Antibody Fv design against a clostridial DUF6870 protein

The starting design was an antibody Fv seated on the N-terminal stretch of its target, a DUF6870 domain-containing protein from Clostridia. All structures here were predicted, and the outcomes were computed from them, not measured.

Target sequence: MMTAEEMKAVDIRTVNRDELVDIRDVVIDQDAPKEEKIKSFMRQIRNPYCFKVGNVVVKTTFADTDATLDDRLEHYLRNK

Starting design: VH: QVQLVQSGGGLVKPGGSLRLSCAASGFTLSSHLMSWIRQAPGKGLEWVSDIGQDDGDTEYADFVKGRLTISRDNVKNSMYLHMNSLRVEDTAVYYCARINQFDSVWGQGTLVTVSA VL: EIVMTQSPGTLSLSPGETATLSCRASQMVNKHYLAWYQQRRGQAPRLLIYGASRRMTDTPDRFRGSGSGTDFILTISRLEPEDFAVYYCQYNHGGPITFGQGTKLEIK

The prefixes H: and L: mark the binder's heavy and light chains, and unprefixed residues belong to the target. Numbering is sequential along each chain and follows no antibody scheme.

At one end of the site, H:Phe102 lay against Met2 and Val10, L:Arg54 formed a salt bridge with Glu6, and L:Tyr33 hydrogen-bonded to the Ala9 backbone. In the middle, H:Gln101 bonded to the backbone of Ala9 and Asp11, L:His93 bonded to Asp11, and Arg13 met H:Leu33 and H:Asp50. At the other end, H:His32 and H:Ser31 hydrogen-bonded to Asn16 and Asp18 respectively, while H:Asp54 paired with Arg17.

1. The swap L:N92Q in CDR-L3 left the modelled interface essentially unchanged. Asparagine had only grazed Asp11, Arg13 and Thr14, and glutamine, the same amide on a longer stem, did likewise. A hydrogen bond appeared between L:Arg54 and the Met1 backbone, but the starting design remained the current lead.

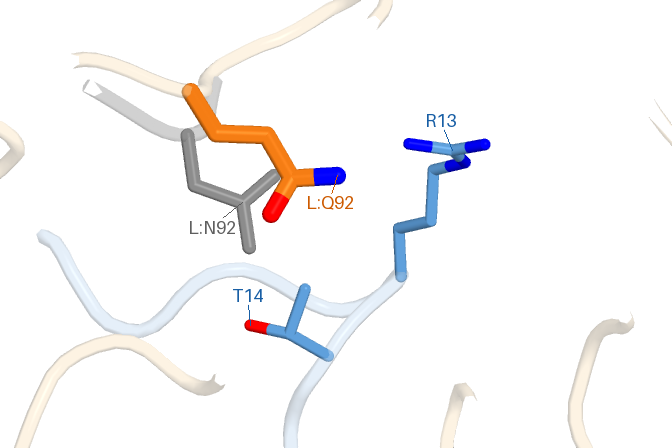
L:N92Q is shown with the old side chain in gray, the new one in orange, and target residues Arg13 and Thr14 in blue. Dashes in these pictures mark polar contacts in a single prediction; the discussion ignores those that don't recur across predictions.

2. With H:S31N in CDR-H1, the modelled interface improved, and the variant became the current lead. Serine's hydrogen bond to Asp18 gave way to asparagine resting against Arg17. Elsewhere, H:Gln101 gained contact with Val10 and a backbone hydrogen bond with Thr14. These additions may have outweighed both the lost bond and a new approach of H:Asp103 to the similarly charged Glu19.

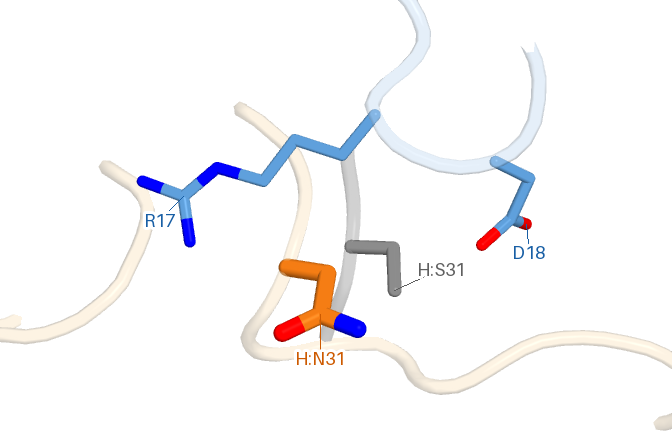
H:S31N is shown beside target residues Arg17 and Asp18.

3. This round combined H:H32N and H:L33H in CDR-H1 with H:N100D in CDR-H3, and the modelled interface deteriorated. The original residues had together covered Arg13, Thr14 and Asn16. The variant could not be placed reliably on the target, so no contact explained the loss, and the swaps were dropped.

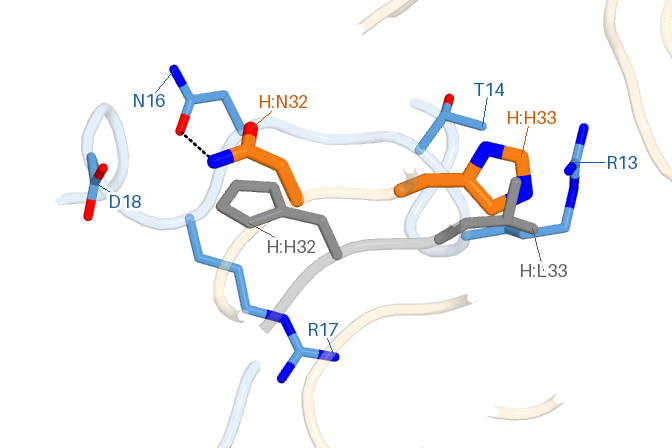
H:H32N and H:L33H appear with target residues Arg13, Thr14 and Asn16 to Asp18.

4. The modelled interface deteriorated with H:D103Y in CDR-H3. Replacing the aspartate removed a negative charge near Glu19, but tyrosine found no lasting partner. H:Leu33 gained contact with Thr14, while H:Gln101 lost its backbone bond to that residue. Relieving an apparent repulsion was seemingly not enough, and aspartate stayed.

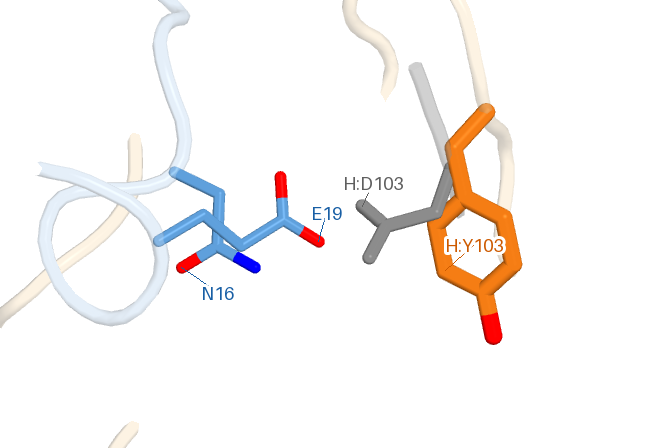
H:D103Y is drawn with target residues Asn16 and Glu19.

5. After L:Y33I in CDR-L1, the modelled interface deteriorated sharply. Tyrosine had leaned on Ala9 and hydrogen-bonded to its backbone, whereas the isoleucine variant had no dependable placement. Isoleucine is shorter and has no side-chain donor, so it probably could not replace that anchor. Tyrosine was retained.

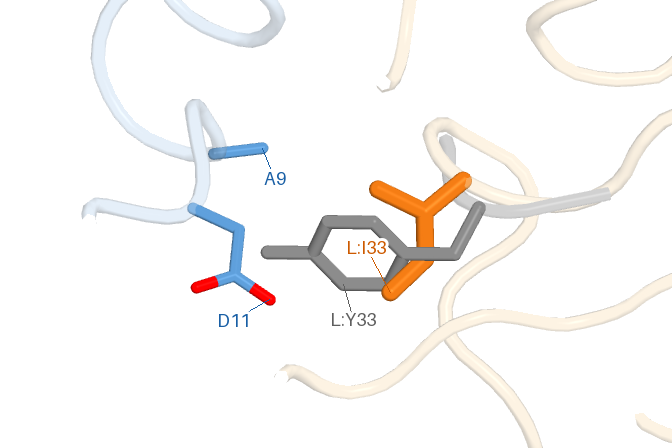
L:Y33I is shown near target residues Ala9 and Asp11.

6. H:H32N, tried alone in CDR-H1, improved the modelled interface and joined H:S31N in the current lead. Histidine had simply rested on Asn16, while asparagine kept that contact and added a hydrogen bond. Nearby, the H:Thr28 backbone bonded to Asp18, and H:Asn31 bonded to Asp18 and, backbone to backbone, to Arg17. H:Gln101 gave up its gains from round 2, and H:Asp103 no longer sat near Glu19. The smaller amide may have let the loop settle against this polar patch. The result also pointed to the other swaps, or their combination with this one, as the trouble in round 3.

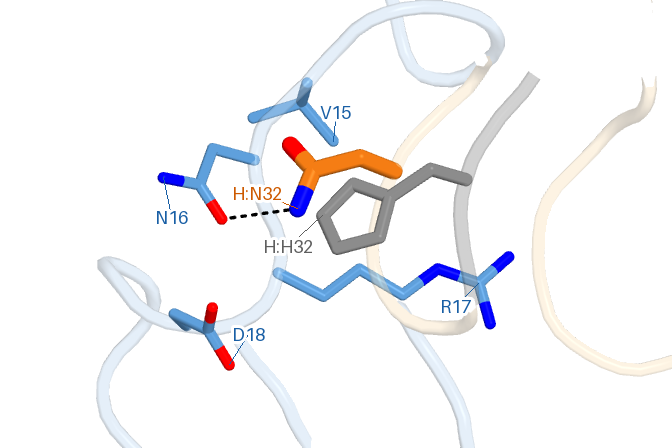
H:H32N appears alongside target residues Val15 to Asp18.

7. H:F27P in CDR-H1 made the modelled interface deteriorate and was discarded. Phenylalanine had only brushed Asp18, and proline made no consistent contact. However, H:Thr28 lost its bond to Asp18 and H:Asn32 let go of Asn16, suggesting that proline disturbed the loop's shape. New salt bridges from H:Asp57 and H:Glu59 to Arg13 did not compensate.

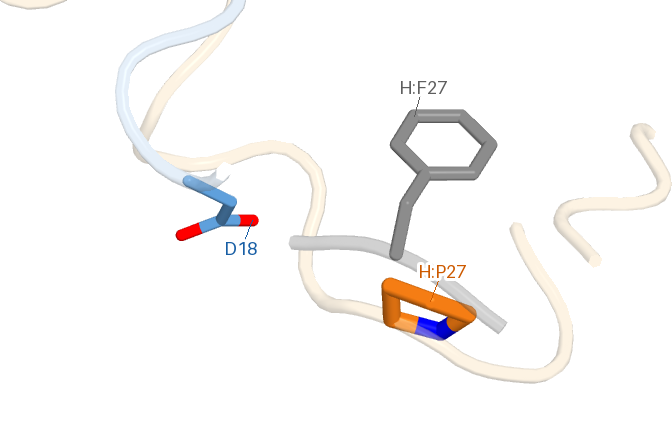
H:F27P is shown with target residue Asp18.

8. When H:N31I and H:N32I in CDR-H1 were combined with L:Y33E in CDR-L1, the modelled interface deteriorated severely. The replaced residues had hydrogen-bonded to Asn16, Arg17, Asp18 and Ala9, and no trustworthy arrangement emerged without them. Losing the amides and the tyrosine plausibly weakened both ends of the site, though their effects could not be separated. The current lead stood.

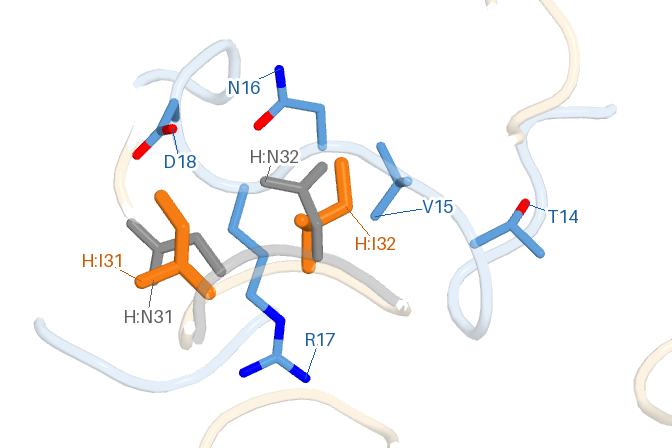
H:N31I and H:N32I, with the variant laid onto the earlier design's pose, are shown by target residues Thr14 to Asp18.

9. H:N32L and H:L33I in CDR-H1 came with H:Q53R in CDR-H2, and the modelled interface deteriorated. H:Ile33 still met Arg13, but H:Leu32 lost Asn16, and neighbouring bonds to Arg17 and Asp18 disappeared. H:Arg53 preserved glutamine's bonds to the backbone of Ile12, Arg13 and Val15 while bringing positive charge close to Arg17. Either the loosened loop or the repulsion could have contributed, and none of the swaps was kept.

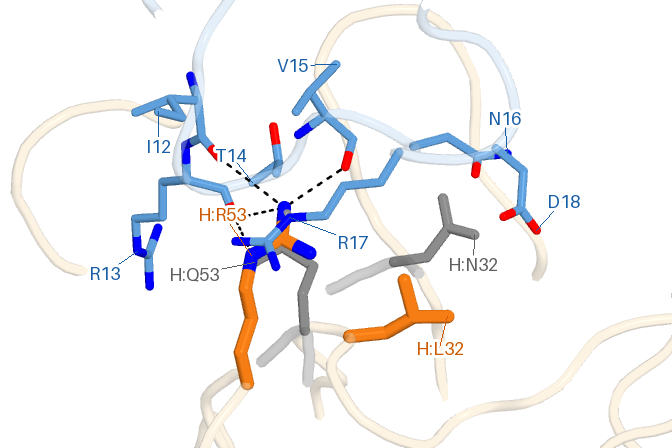
H:Q53R and H:N32L are drawn with target residues Ile12 to Asp18.

10. The set H:F102Y in CDR-H3 plus L:H32K and L:Y33F in CDR-L1 brought a large deterioration in the modelled interface and was set aside. H:Tyr102 kept Met2 and Val10 and added a bond to the Glu6 backbone, while L:Lys32 turned a contact with Glu5 into a salt bridge. L:Phe33, lacking the hydroxyl, lost Ala9 and lay against Asp11 instead. That lost anchor was a plausible cause, although this round did not isolate it.

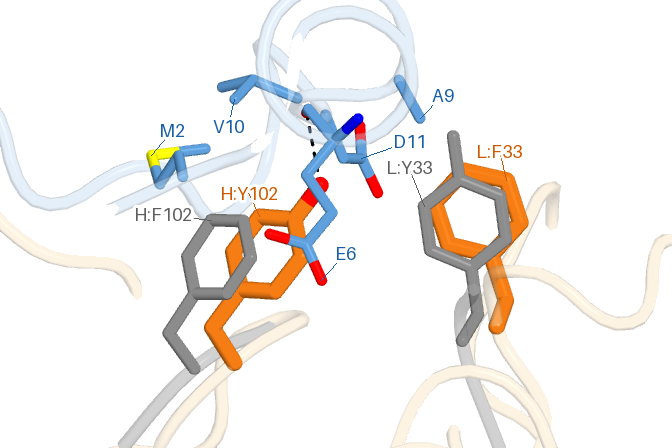
H:F102Y and L:Y33F appear with target residues Met2, Glu6, Ala9, Val10 and Asp11.

11. With L:Y33V alone in CDR-L1, the modelled interface deteriorated steeply, and tyrosine stayed. Valine scarcely reached Ala9 and offered no hydrogen bond. H:Gln101 shifted its bonds from the backbone of Ala9 and Asp11 to that of Glu6 and Val10, and L:Asn92 lost a bond to Arg13 present in the current lead. As with isoleucine, a short nonpolar side chain seemed ill suited to facing the target's backbone here.

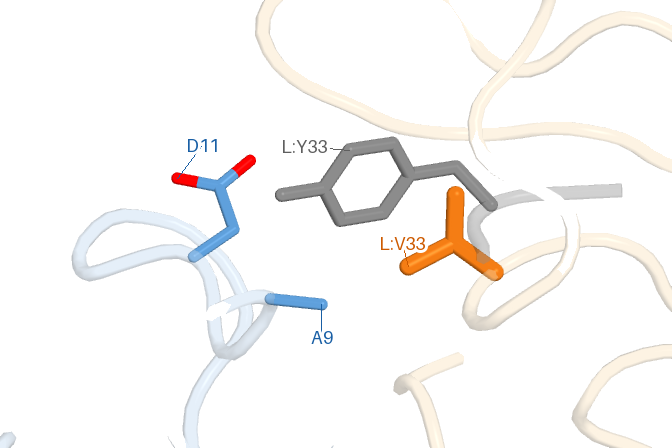
L:Y33V is shown beside target residues Ala9 and Asp11.

12. This round joined H:R98G in CDR-H3, L:R54D in CDR-L2 and L:G95S in CDR-L3, and the modelled interface deteriorated greatly. Beforehand, H:Arg98 had skimmed Asn16, L:Arg54 had paired with Glu6, and the L:Gly95 backbone had bonded to Arg13. The variant's position was too uncertain to read contacts from, leaving charge reversal and altered loop flexibility as possibilities only. Nothing was carried forward.

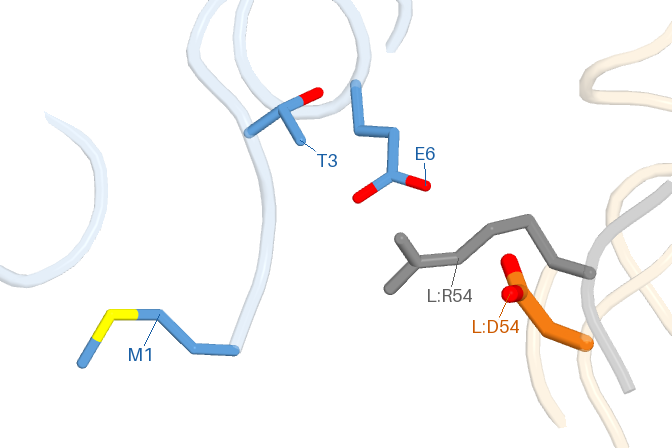
L:R54D is drawn with target residues Met1, Thr3 and Glu6.

13. H:F27L in CDR-H1, H:R98D in CDR-H3 and L:N92Q in CDR-L3 together made the modelled interface deteriorate, leaving the current lead in place. H:Leu27 stayed marginal to Asp18, H:Asp98 lost a faint contact with Asn16, and H:Asp103 again approached Glu19. L:Gln92 did not reproduce asparagine's bond to Arg13. That swap had been neutral in round 1, when there was no such bond to lose, so its share here was uncertain.

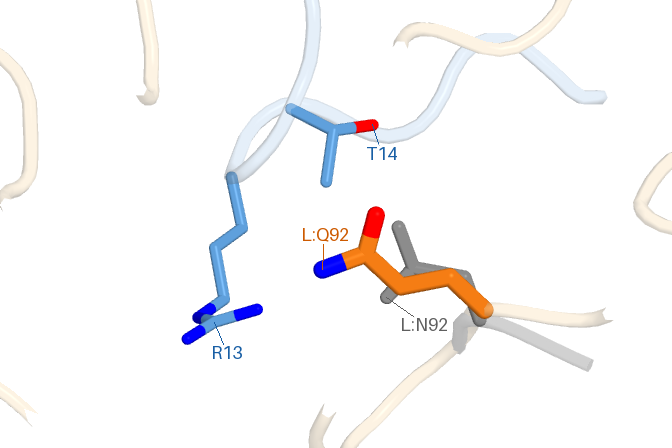
L:N92Q appears next to target residues Arg13 and Thr14.

14. The modelled interface held about level with H:Q53Y in CDR-H2, which was not adopted. Like glutamine, tyrosine bonded to the backbone of Ile12, Arg13 and Val15 and lay along Arg17. It also touched Arg13, and H:Leu33 reached Thr14, but H:Asp54 lost its salt bridge to Arg17. The gains and the loss may have cancelled.

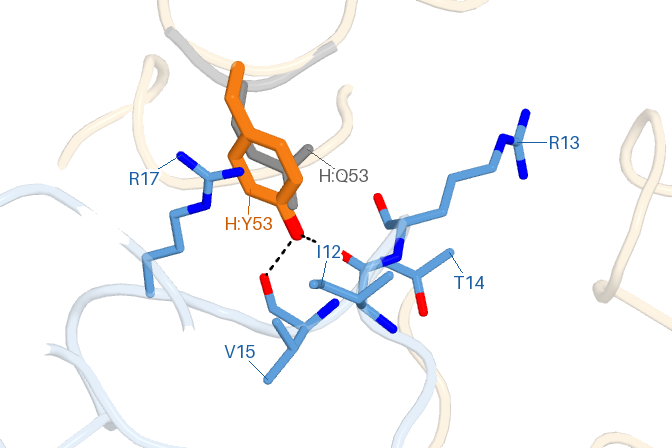
H:Q53Y is shown with target residues Ile12 to Val15 and Arg17.

15. L:R54D by itself in CDR-L2 caused the modelled interface to deteriorate. The salt bridge with Glu6 was replaced by acid facing acid, with no other contact changes noted. Turning attraction into repulsion was the likely reason, and arginine was kept.

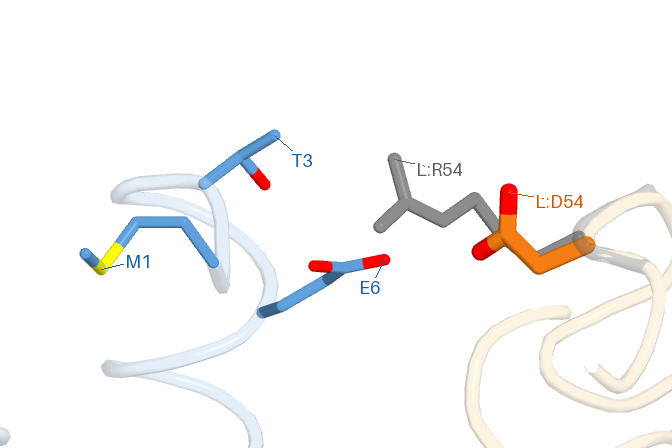
L:R54D is shown near target residues Met1, Thr3 and Glu6.

16. Following H:L33E in CDR-H1, the modelled interface deteriorated heavily, and the swap was rejected. Glutamate kept leucine's contact with Arg13 and even added a salt bridge to it. H:Gln53 gained a bond to Arg17, while L:Gly95 lost its bond to Arg13. These contacts did not readily explain so large a decline. One possibility was the cost of stripping water from a carboxylate in a spot better suited to a nonpolar group.

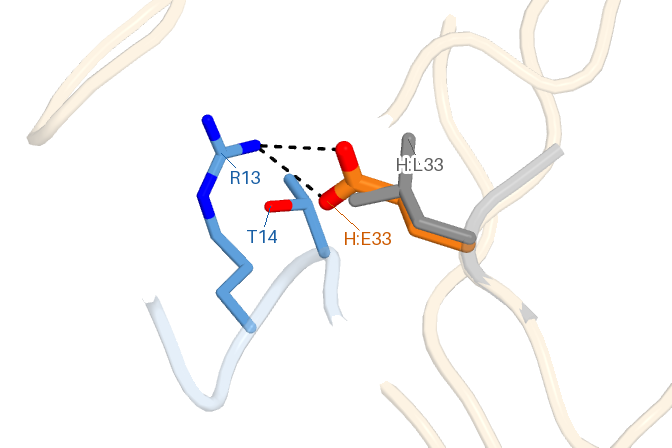
H:L33E is drawn beside target residues Arg13 and Thr14.

17. With H:I99S and H:F102W in CDR-H3 and L:N92E in CDR-L3, the modelled interface deteriorated. H:Ser99, like isoleucine, hardly met Thr14, and H:Trp102 extended the Met2 and Val10 contact to Glu6. L:Glu92 lost the bond to Arg13 and put negative charge near Asp11. That mismatch may have mattered, but it was not tested alone, and the current lead was unchanged.

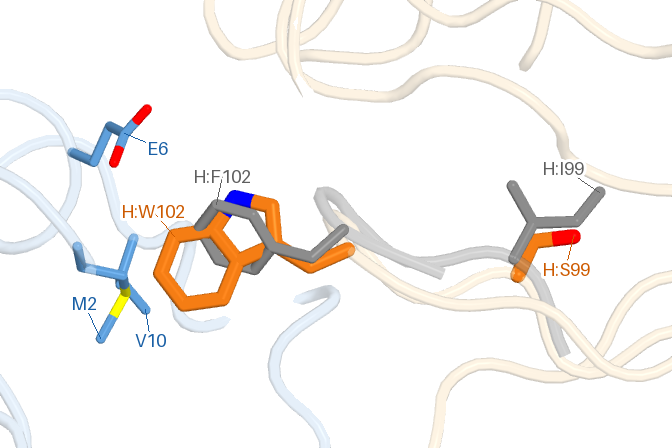
H:F102W and H:I99S appear with target residues Met2, Glu6 and Val10.

18. H:L33F in CDR-H1, L:Y33H in CDR-L1 and L:G94E in CDR-L3 together improved the modelled interface and entered the current lead. H:Phe33 covered Thr14 as well as leucine's partner, Arg13. L:His33 no longer pressed against Ala9 but preserved the hydrogen bond to its backbone. L:Glu94 lightly touched Asp11 and Arg13, where glycine had made no stable contact. H:Gln101 moved from Ala9 and Asp11 to Glu6 and Val10, H:Phe102 reached Glu6, and H:Asn100 left Thr14. Broader nonpolar coverage with the Ala9 bond intact was a reasonable explanation, but no single swap could be credited.

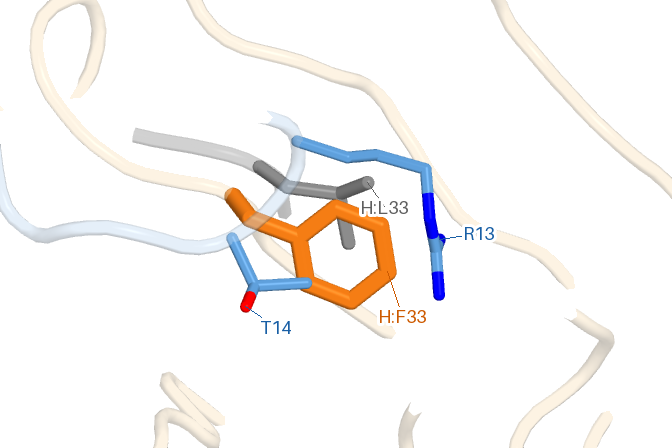
H:L33F is shown with target residues Arg13 and Thr14.

The design from round 18 was the best overall, carrying H:S31N, H:H32N, H:L33F, L:Y33H and L:G94E. Its modelled interface was greatly improved over the start and was predicted with moderate confidence.

Final design: VH: QVQLVQSGGGLVKPGGSLRLSCAASGFTLSNNFMSWIRQAPGKGLEWVSDIGQDDGDTEYADFVKGRLTISRDNVKNSMYLHMNSLRVEDTAVYYCARINQFDSVWGQGTLVTVSA VL: EIVMTQSPGTLSLSPGETATLSCRASQMVNKHHLAWYQQRRGQAPRLLIYGASRRMTDTPDRFRGSGSGTDFILTISRLEPEDFAVYYCQYNHEGPITFGQGTKLEIK

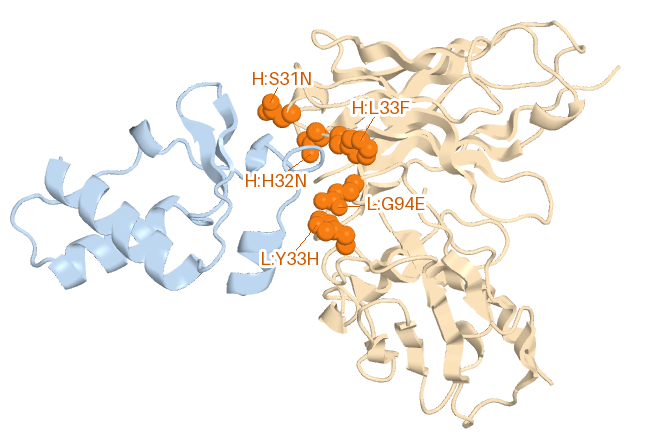
The final complex is shown with the target in pale blue, the binder in pale orange, and side chains that differ from the start as orange spheres.

For a binder to this target, the predictions favored small amides facing Asn16 to Asp18. Asparagine at H:31 and at H:32 each helped as a single swap, making these the best-supported choices. At L:33 they favored a ring able to donate a hydrogen bond to the Ala9 backbone, meaning tyrosine or, in the final combination, histidine. They also preferred arginine at L:54 opposite Glu6, and leucine or phenylalanine at H:33 against Arg13.

The rest of the modelled interface relied on an aromatic residue at H:102 against Met2, glutamine or tyrosine at H:53 along the target's backbone, and hydrogen bonds from L:Asn92, L:His93 and L:Gly95 to Asp11 or Arg13. The predictions argued against short aliphatic residues at L:33, aspartate at L:54, glutamate at H:33, proline at H:27 and tyrosine at H:103. Hydrophobic replacements at H:31 and H:32 also fared poorly, though they were tried only in combinations. New salt bridges were an unreliable guide, since several appeared in variants that lost existing hydrogen bonds and were predicted to be worse overall.